# Binding an aromatic patch on a TfoX/Sxy family protein

A binder for this site must cover exposed aromatic and methionine side chains while accommodating the arginines and lysines around them. The target is a TfoX/Sxy family protein from Hyphomicrobiales, possibly a single domain of it, and the binder is a 69-residue miniprotein.

Target: MAVSKEFAECLREQFSVVPGSETRRMFGGVGVFRHGLMYALGTSGGRLAFKTDSETIPAFEAAHCEEWIHTRANGTTARMGYWYAPDYILDDPEAFEKWAFEAYVTAVRADSRKPAGKRKLK

Starting binder: MSNYRESVIVGLEFVAKIEPISADELVKKLKSMSKEEAEKYYKEIDKKIFKDPPDKGFWKALLKYLFNQ

Modelled complex:
């Protein structure tokens, strides 16, 4: 399932539960931004992934989620820094908001670790 | 150009992961190419990650980021 205008619109509607979020079609997917930070991604396969770090990965593991990994032609892997969203939240706006906001907080943590001149937020 | 700048930065980070190289080294490599060569290079790696091409606004922003237009 390719990334379509309909999929991008669906994501925009779902992410409205996190005020200030914007979706953008770019680099072959749909990025979800808040305050200039990307925290979620819709892939061309129609799957939603959230930005993760060491603090949030255990919750994804406990929910039996899949990590977004790219396998190169030589068999090595690239870990993309995102995990696919749990299926159950797609029809549960309260749960969706909770998982999405935690992904935004993850993006804020990542931004805070950048050199001062490269940060988007204070 | 403000919103597309962040999209370009994220896109470069993804492409760098695939090579793999650092994002800084990827930017240096792309700047050493012509605009046409840099776009082709990025597109070939981007296709490995995503099935659909980026929109035209992304391409304009990428070239502006790399070459200051």
């Amino acid at each position: 399932m390719a990334v379509s205008k309909e999929f991008a619109e669906c994501l925009r509607e779902q992410f409205s539960v996190v005020p200030g979020s914007e979706t953008r079609r770019m680099f072959g997917g749909v990025g979800v931004f808040r305050h200039g930070l990307m925290y979620a991604l819709g892939t061309s396969g129609g799957r939603l992934a959230f930005k993760t770090d060491s603090e949030t990965i255990p919750a994804f593991e406990a929910a039996h989620c899949e990590e977004w990994i790219h396998t190169r032609a030589n068999g090595t892997t690239a870990r993309m820094g995102y995990w696919y969203a749990p299926d159950y939240i797609l029809d549960d706006p309260e749960a969706f908001e909770k998982w999405a906001f935690e992904a935004y907080v993850t993006a804020v943590r990542a931004d805070s670790r950048k050199p001062a001149g490269k940060r988007k937020l204070k | 150009m403000s919103n597309y700048r962040e999209s370009v930065i994220v896109g470069l980070e993804f492409v760098a992961k695939i090579e793999p190289i650092s994002a800084d080294e990827l930017v240096k490599k792309l700047k050493s190419m012509s605009k046409e060569e840099a776009e082709k290079y990025y597109k070939e790696i981007d296709k490995k990650i995503f099935k659909d091409p980026p929109d035209k606004g992304f391409w304009k922003a990428l070239l502006k980021y790399l070459f200051n237009q």

All structures here are models, and every gain or loss in binding is predicted from them rather than measured.

Initially, Val10 and Phe14 of the binder's helix 1 rest against target Phe27 and Met38, while Ile49 and Phe50 of helix 3 cover target Trp68. Each step changes the working design, the best binder so far, and is judged against it.

## The rim, from the target's amino terminus to Arg72

Step 1, Asp52Val, leaves predicted binding about level and is not kept. This loop aspartate hydrogen-bonds to the backbone of target Val3 and touches target Ser44. Valine gives up the bond but meets target Met1, Ala2 and Gly28, which may compensate.

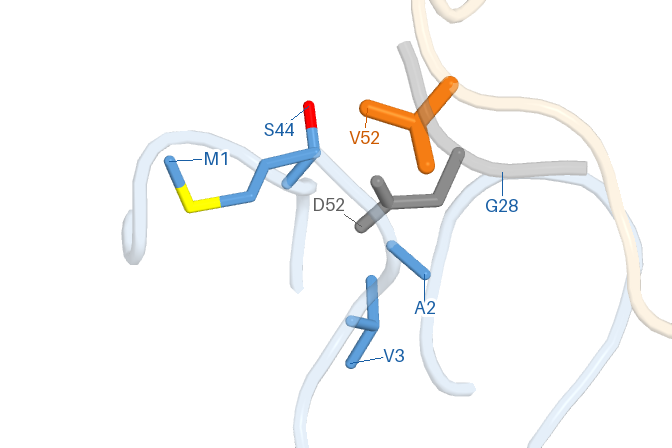
Asp52Val near target Met1, Ala2, Val3 and Ser44, with the old side chain gray, the new one orange and target residues blue. Dashes in these pictures mark polar contacts in a single prediction; a bond that most other predictions lack is treated as absent in the text.

Step 2, Ser7Asp/Ile18Tyr/Pro54Val, brings a large predicted loss. The original residues touch target Met26, His70 and Phe27, respectively. The variant cannot be placed reliably, so no single change can be blamed.

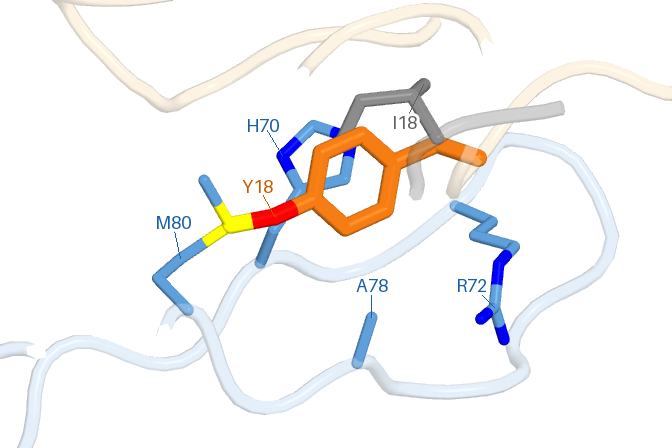
Ile18Tyr beside target His70, Arg72 and Met80.

Step 3 makes Asn3Ser/Lys17Asp, and the predicted loss is again large, with no dependable binding mode. Asn3 lies against target Arg24, and Lys17 against target Met80. Aspartate lacks lysine's long hydrocarbon stem and may suit methionine poorly, although either change could be responsible.

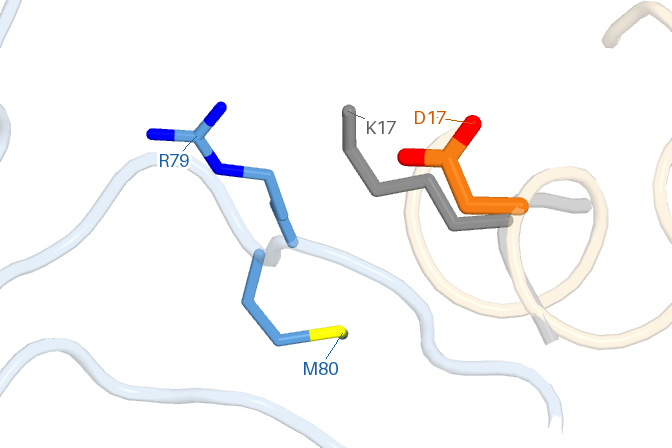
Lys17Asp overlaid on the earlier complex, near target Arg79 and Met80.

In step 4, Ile18Asp alone causes a large predicted loss. Ile18, in helix 1, covers target His70 and Met80 and makes a backbone hydrogen bond to target Arg72. The variant's placement is uncertain, but a short, charged side chain is plausibly a poor cover for this surface.

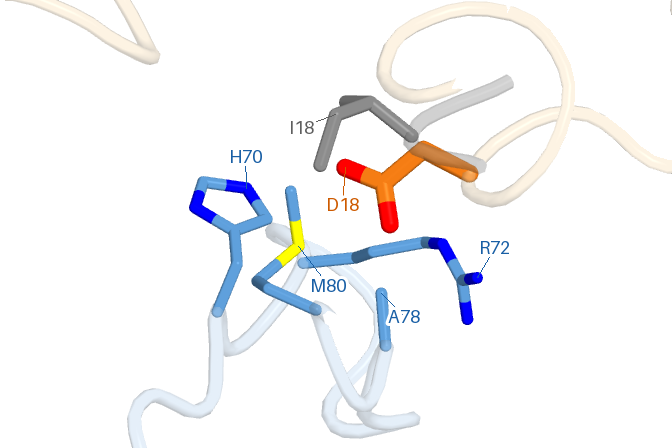
Ile18Asp overlaid on the earlier complex, near target His70, Arg72 and Met80.

Step 5, Ile18Tyr, yields a predicted gain and enters the working design. Tyrosine keeps the backbone bond and the His70 contact, but leans on target Arg72 in place of Met80. A broad ring probably suits the flat groups of histidine and arginine. Elsewhere, binder Glu13 and Asp24 form salt bridges with target Lys114 and Lys118, and the backbone of binder Ile49 bonds to target His70.

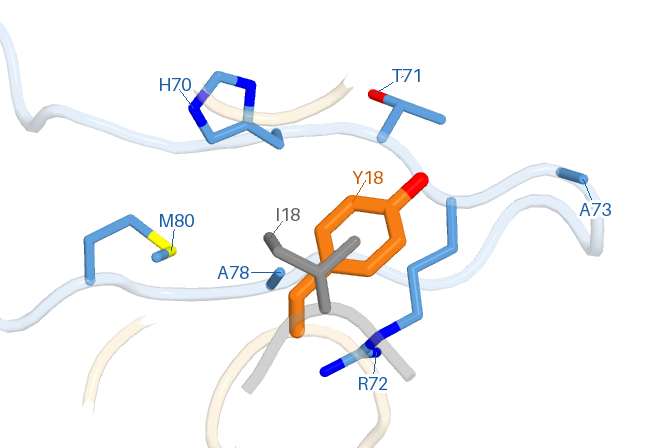
Ile18Tyr among target His70, Arg72, Ala78 and Met80.

With Asp52Arg/Pro53Tyr, step 6 produces a large predicted loss. Asp52 by now hydrogen-bonds to target Ser44 and the Met1 backbone, while Pro53 only grazes target Gly28. Charge reversal or the removal of a rigid proline could unsettle the loop, but the model is too uncertain to say.

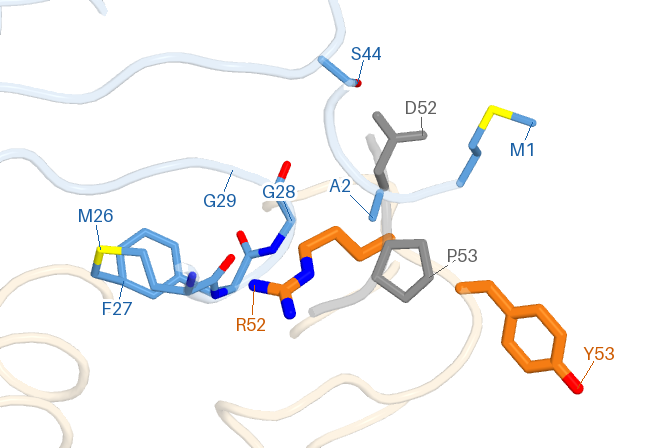
Asp52Arg/Pro53Tyr overlaid on the earlier complex, near target Met1, Gly28 and Ser44.

## The surface around target Phe27

Step 7, Ser7Asp/Asp46Tyr, gives a predicted gain, and both changes are carried forward. Asp7 preserves serine's contact with target Met26 and adds a salt bridge to target Arg24. In helix 3, Tyr46 settles against target Phe27, which aspartate scarcely reached, while binder Pro54 loses contact with that ring. Both changes look complementary, and their shares cannot be separated. Since Asp7 and Tyr18 now coexist, the loss in step 2 may reflect Pro54Val or the absence of Tyr46.

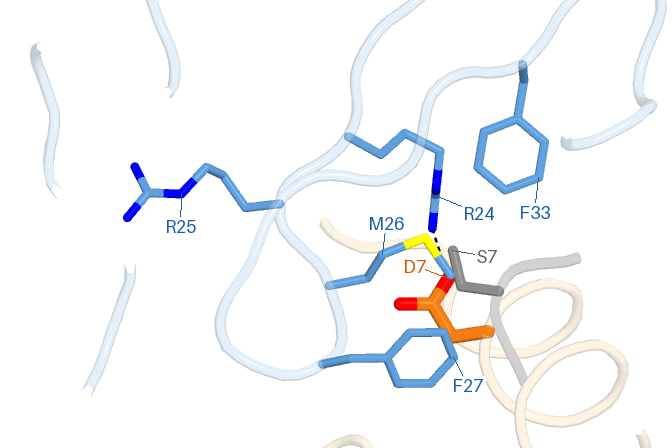
Ser7Asp beside target Arg24 and Met26.

A large predicted loss follows Val10Asp/Phe50Trp in step 8. Asp10 forms a salt bridge with target Lys120 but abandons valine's contacts with target Phe27 and Met38. Trp50 retains phenylalanine's partners, target Phe27 and Trp68, and adds Gly28. Putting a charge into the nonpolar core seems the likelier cost, though the larger ring may contribute.

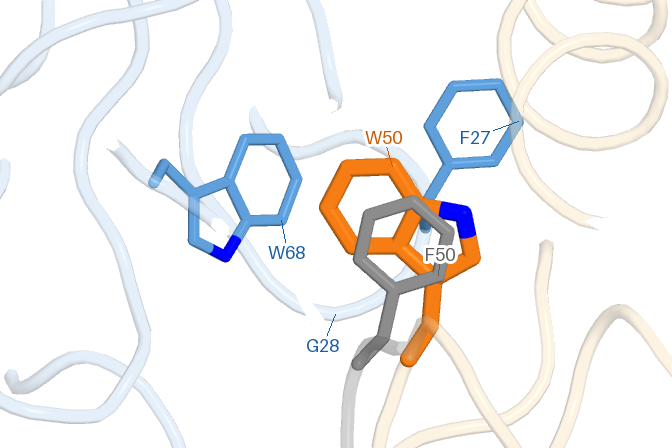
Phe50Trp beside target Phe27, Gly28 and Trp68.

Step 9 repeats Asp52Val, this time with a large predicted loss and no trustworthy placement. The aspartate side chain bonds to the backbone of target Met1, as valine's cannot. Yet a similar bond was dispensable in step 1, so the contacts do not explain the difference. A change tolerated in one design need not be tolerated in its descendants.

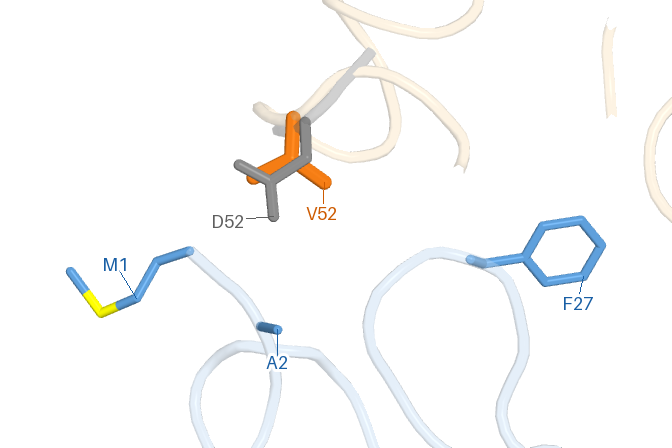
Asp52Val overlaid on the earlier complex, near target Met1, Ala2 and Phe27.

Step 10 introduces Val10Ile/Gly11Ser/Pro20Asn for a predicted gain, and all three join the working design. Isoleucine keeps target Phe27 and Met38 and extends to Met26 and Phe33. Ser11 meets target Phe27 more fully than glycine does, whereas Asn20, in a loop, largely gives up proline's contact with target Arg72. The backbone of binder Phe50 also bonds to target Ser44. Fuller coverage of the nonpolar patch is a reasonable explanation, although no change is tested alone.

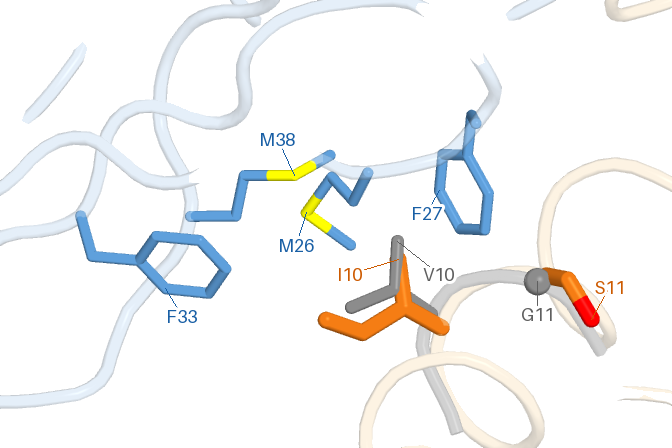
Val10Ile/Gly11Ser against target Met26, Phe27, Phe33 and Met38.

## The charged flanks of the binder's helices

Predicted binding is essentially unchanged by Glu6Asp in step 11, and glutamate stays. Glu6 forms salt bridges with target Arg24 and Lys120, while the shorter aspartate only brushes Arg24. These bridges apparently add little, perhaps because water competes for them.

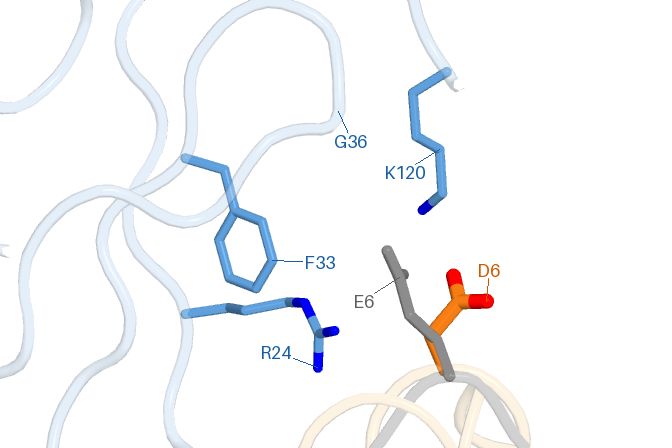
Glu6Asp near target Arg24 and Lys120.

Step 12, Glu13Val/Lys17Tyr/Lys48Ser, results in a large predicted loss. The binder adopts a different orientation. Position 13 moves from faint contact with target Lys114 onto Met26, Phe27 and Met38, and position 17 leaves target Arg72 and Met80 for Leu37 and Met38. Ser48 lacks the backbone bond that Lys48, in helix 3, makes to target His70. The new nonpolar contacts apparently do not make up for the original arrangement.

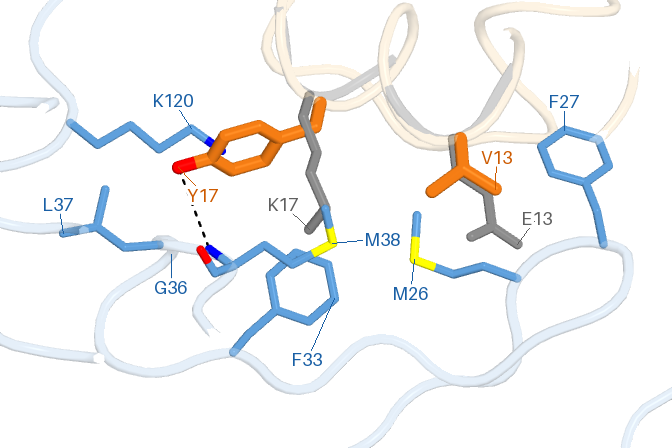
Lys17Tyr and Glu13Val near target Met26, Phe27, Leu37 and Met38, with the old binder overlaid on the new orientation.

For Lys17Ile/Tyr46Leu/Lys48Leu, step 13, the outcome is a predicted loss. The binder again shifts. Ile17 lacks the backbone bond to target Arg72 and lies among target Met38, Trp68, Met80 and Tyr82, much the surface that binder Phe14 occupies in the working design. Neither leucine holds a steady contact, so the links from positions 46 and 48 to target Phe27 and His70 disappear. Extra hydrophobicity at position 17 may encourage the shift, but the changes are not separable.

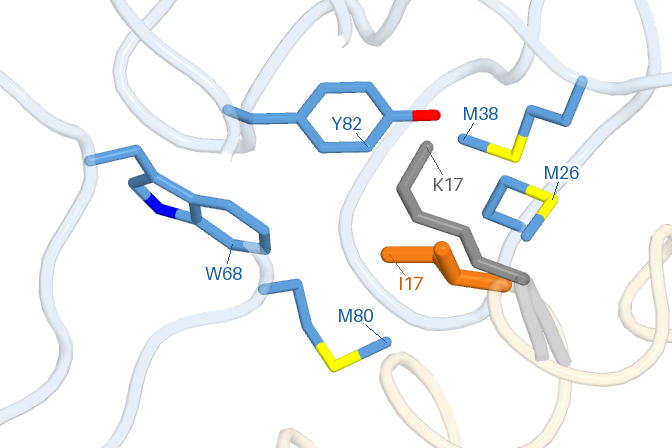
Lys17Ile near target Met38, Trp68, Met80 and Tyr82, with the old binder overlaid on the new orientation.

## Helix 1 opposite target Arg24 and His70

Step 14 combines Asp7Phe/Tyr18Gln/Phe50Leu and incurs a large predicted loss, leaving no credible complex. It removes the charge facing target Arg24, the ring against target His70 and Arg72, and the ring against target Phe27 and Trp68. Any of these could matter.

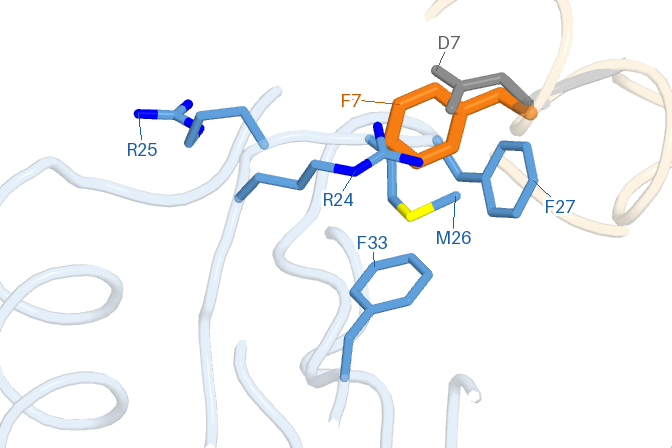
Asp7Phe overlaid on the earlier complex, near target Arg24, Met26 and Phe27.

Asp7Val by itself, in step 15, also gives a large predicted loss without a reliable placement. Valine cannot pair with target Arg24, which suggests that aspartate's salt bridge is valuable. Serine served in earlier designs without that bridge, however, so valine's nonpolar, branched side chain, less suited to a helix, may carry its own cost.

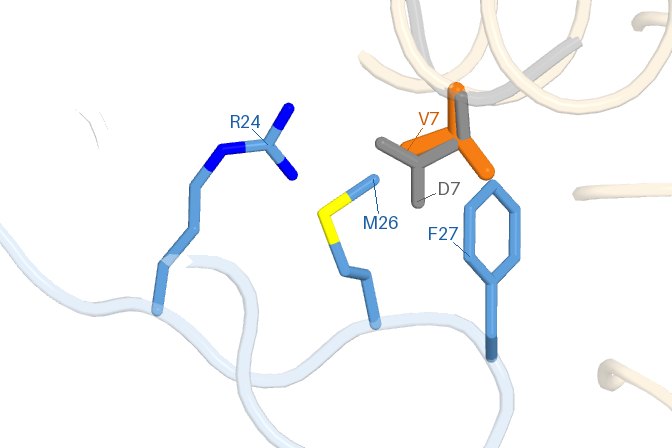
Asp7Val overlaid on the earlier complex, near target Arg24 and Met26.

Step 16, Asp7Tyr/Ser11Asp/Tyr18Phe, leads to a large predicted loss. Tyr7 still touches target Met26 but offers Arg24 a hydrogen bond instead of a salt bridge, and the bridge from binder Glu6 to that arginine also disappears. Asp11 hardly reaches target Phe27, where serine sat closely. Phe18 keeps target His70 and the backbone bond to Arg72, but its ring contacts Ala78 instead of the arginine. A new bond from binder Tyr46 to the target Phe27 backbone apparently cannot offset these combined effects.

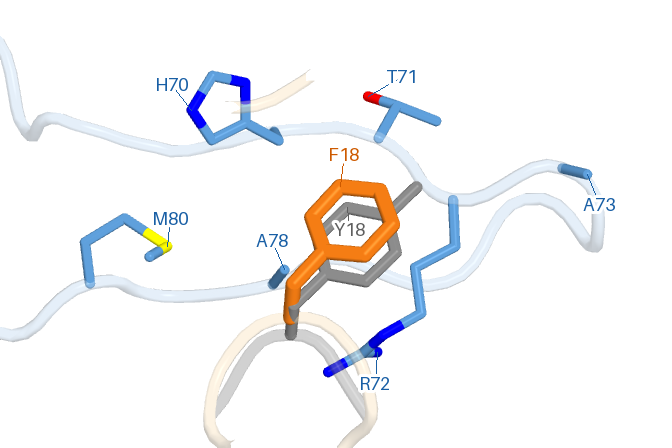
Tyr18Phe among target His70, Arg72 and Ala78.

## What the target asks of a binder

The best design overall is that of step 10, carrying Ser7Asp/Val10Ile/Gly11Ser/Ile18Tyr/Pro20Asn/Asp46Tyr. It shows a large predicted gain over the start, with a confidently modeled interface.

Final binder: MSNYREDVIISLEFVAKYENISADELVKKLKSMSKEEAEKYYKEIYKKIFKDPPDKGFWKALLKYLFNQ

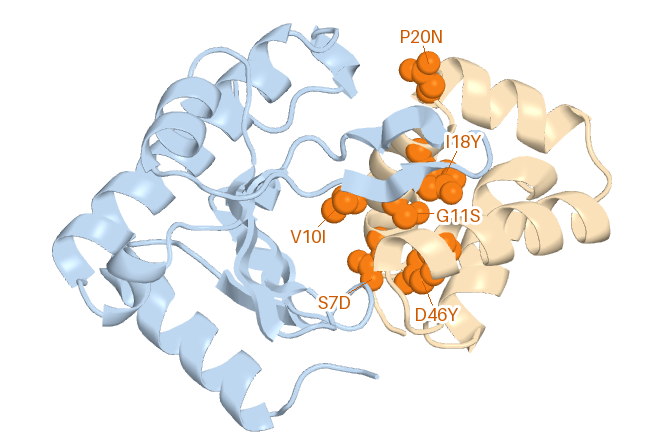
The final complex, with the target pale blue, the binder pale orange and side chains that differ from the start as orange spheres.

The predictions favor a nonpolar center built around target Phe27. Binder Ile10 and Phe14 cover that ring and its neighbors, with a small Ser11 and an aromatic Tyr46 alongside, while Ile49 and Phe50 cover target Trp68. Phe14 and Ile49 are never varied, so their importance is inferred from contacts alone.

At the edges, the predictions favor aspartate at binder position 7, facing target Arg24, and tyrosine at 18, against target His70 and Arg72. They also support keeping binder Lys17, Lys48 and Asp52, though the lysines are only changed in combination and the need for Asp52 depends on context. Position 6 accepts either acidic residue.

The clearest changes to avoid are aspartate at 18 and valine at 7. Combined changes also argue, less directly, against charge at 10 or 11 and against hydrophobic replacements at 13 and 17, which accompany a displaced binder and weaker predicted binding.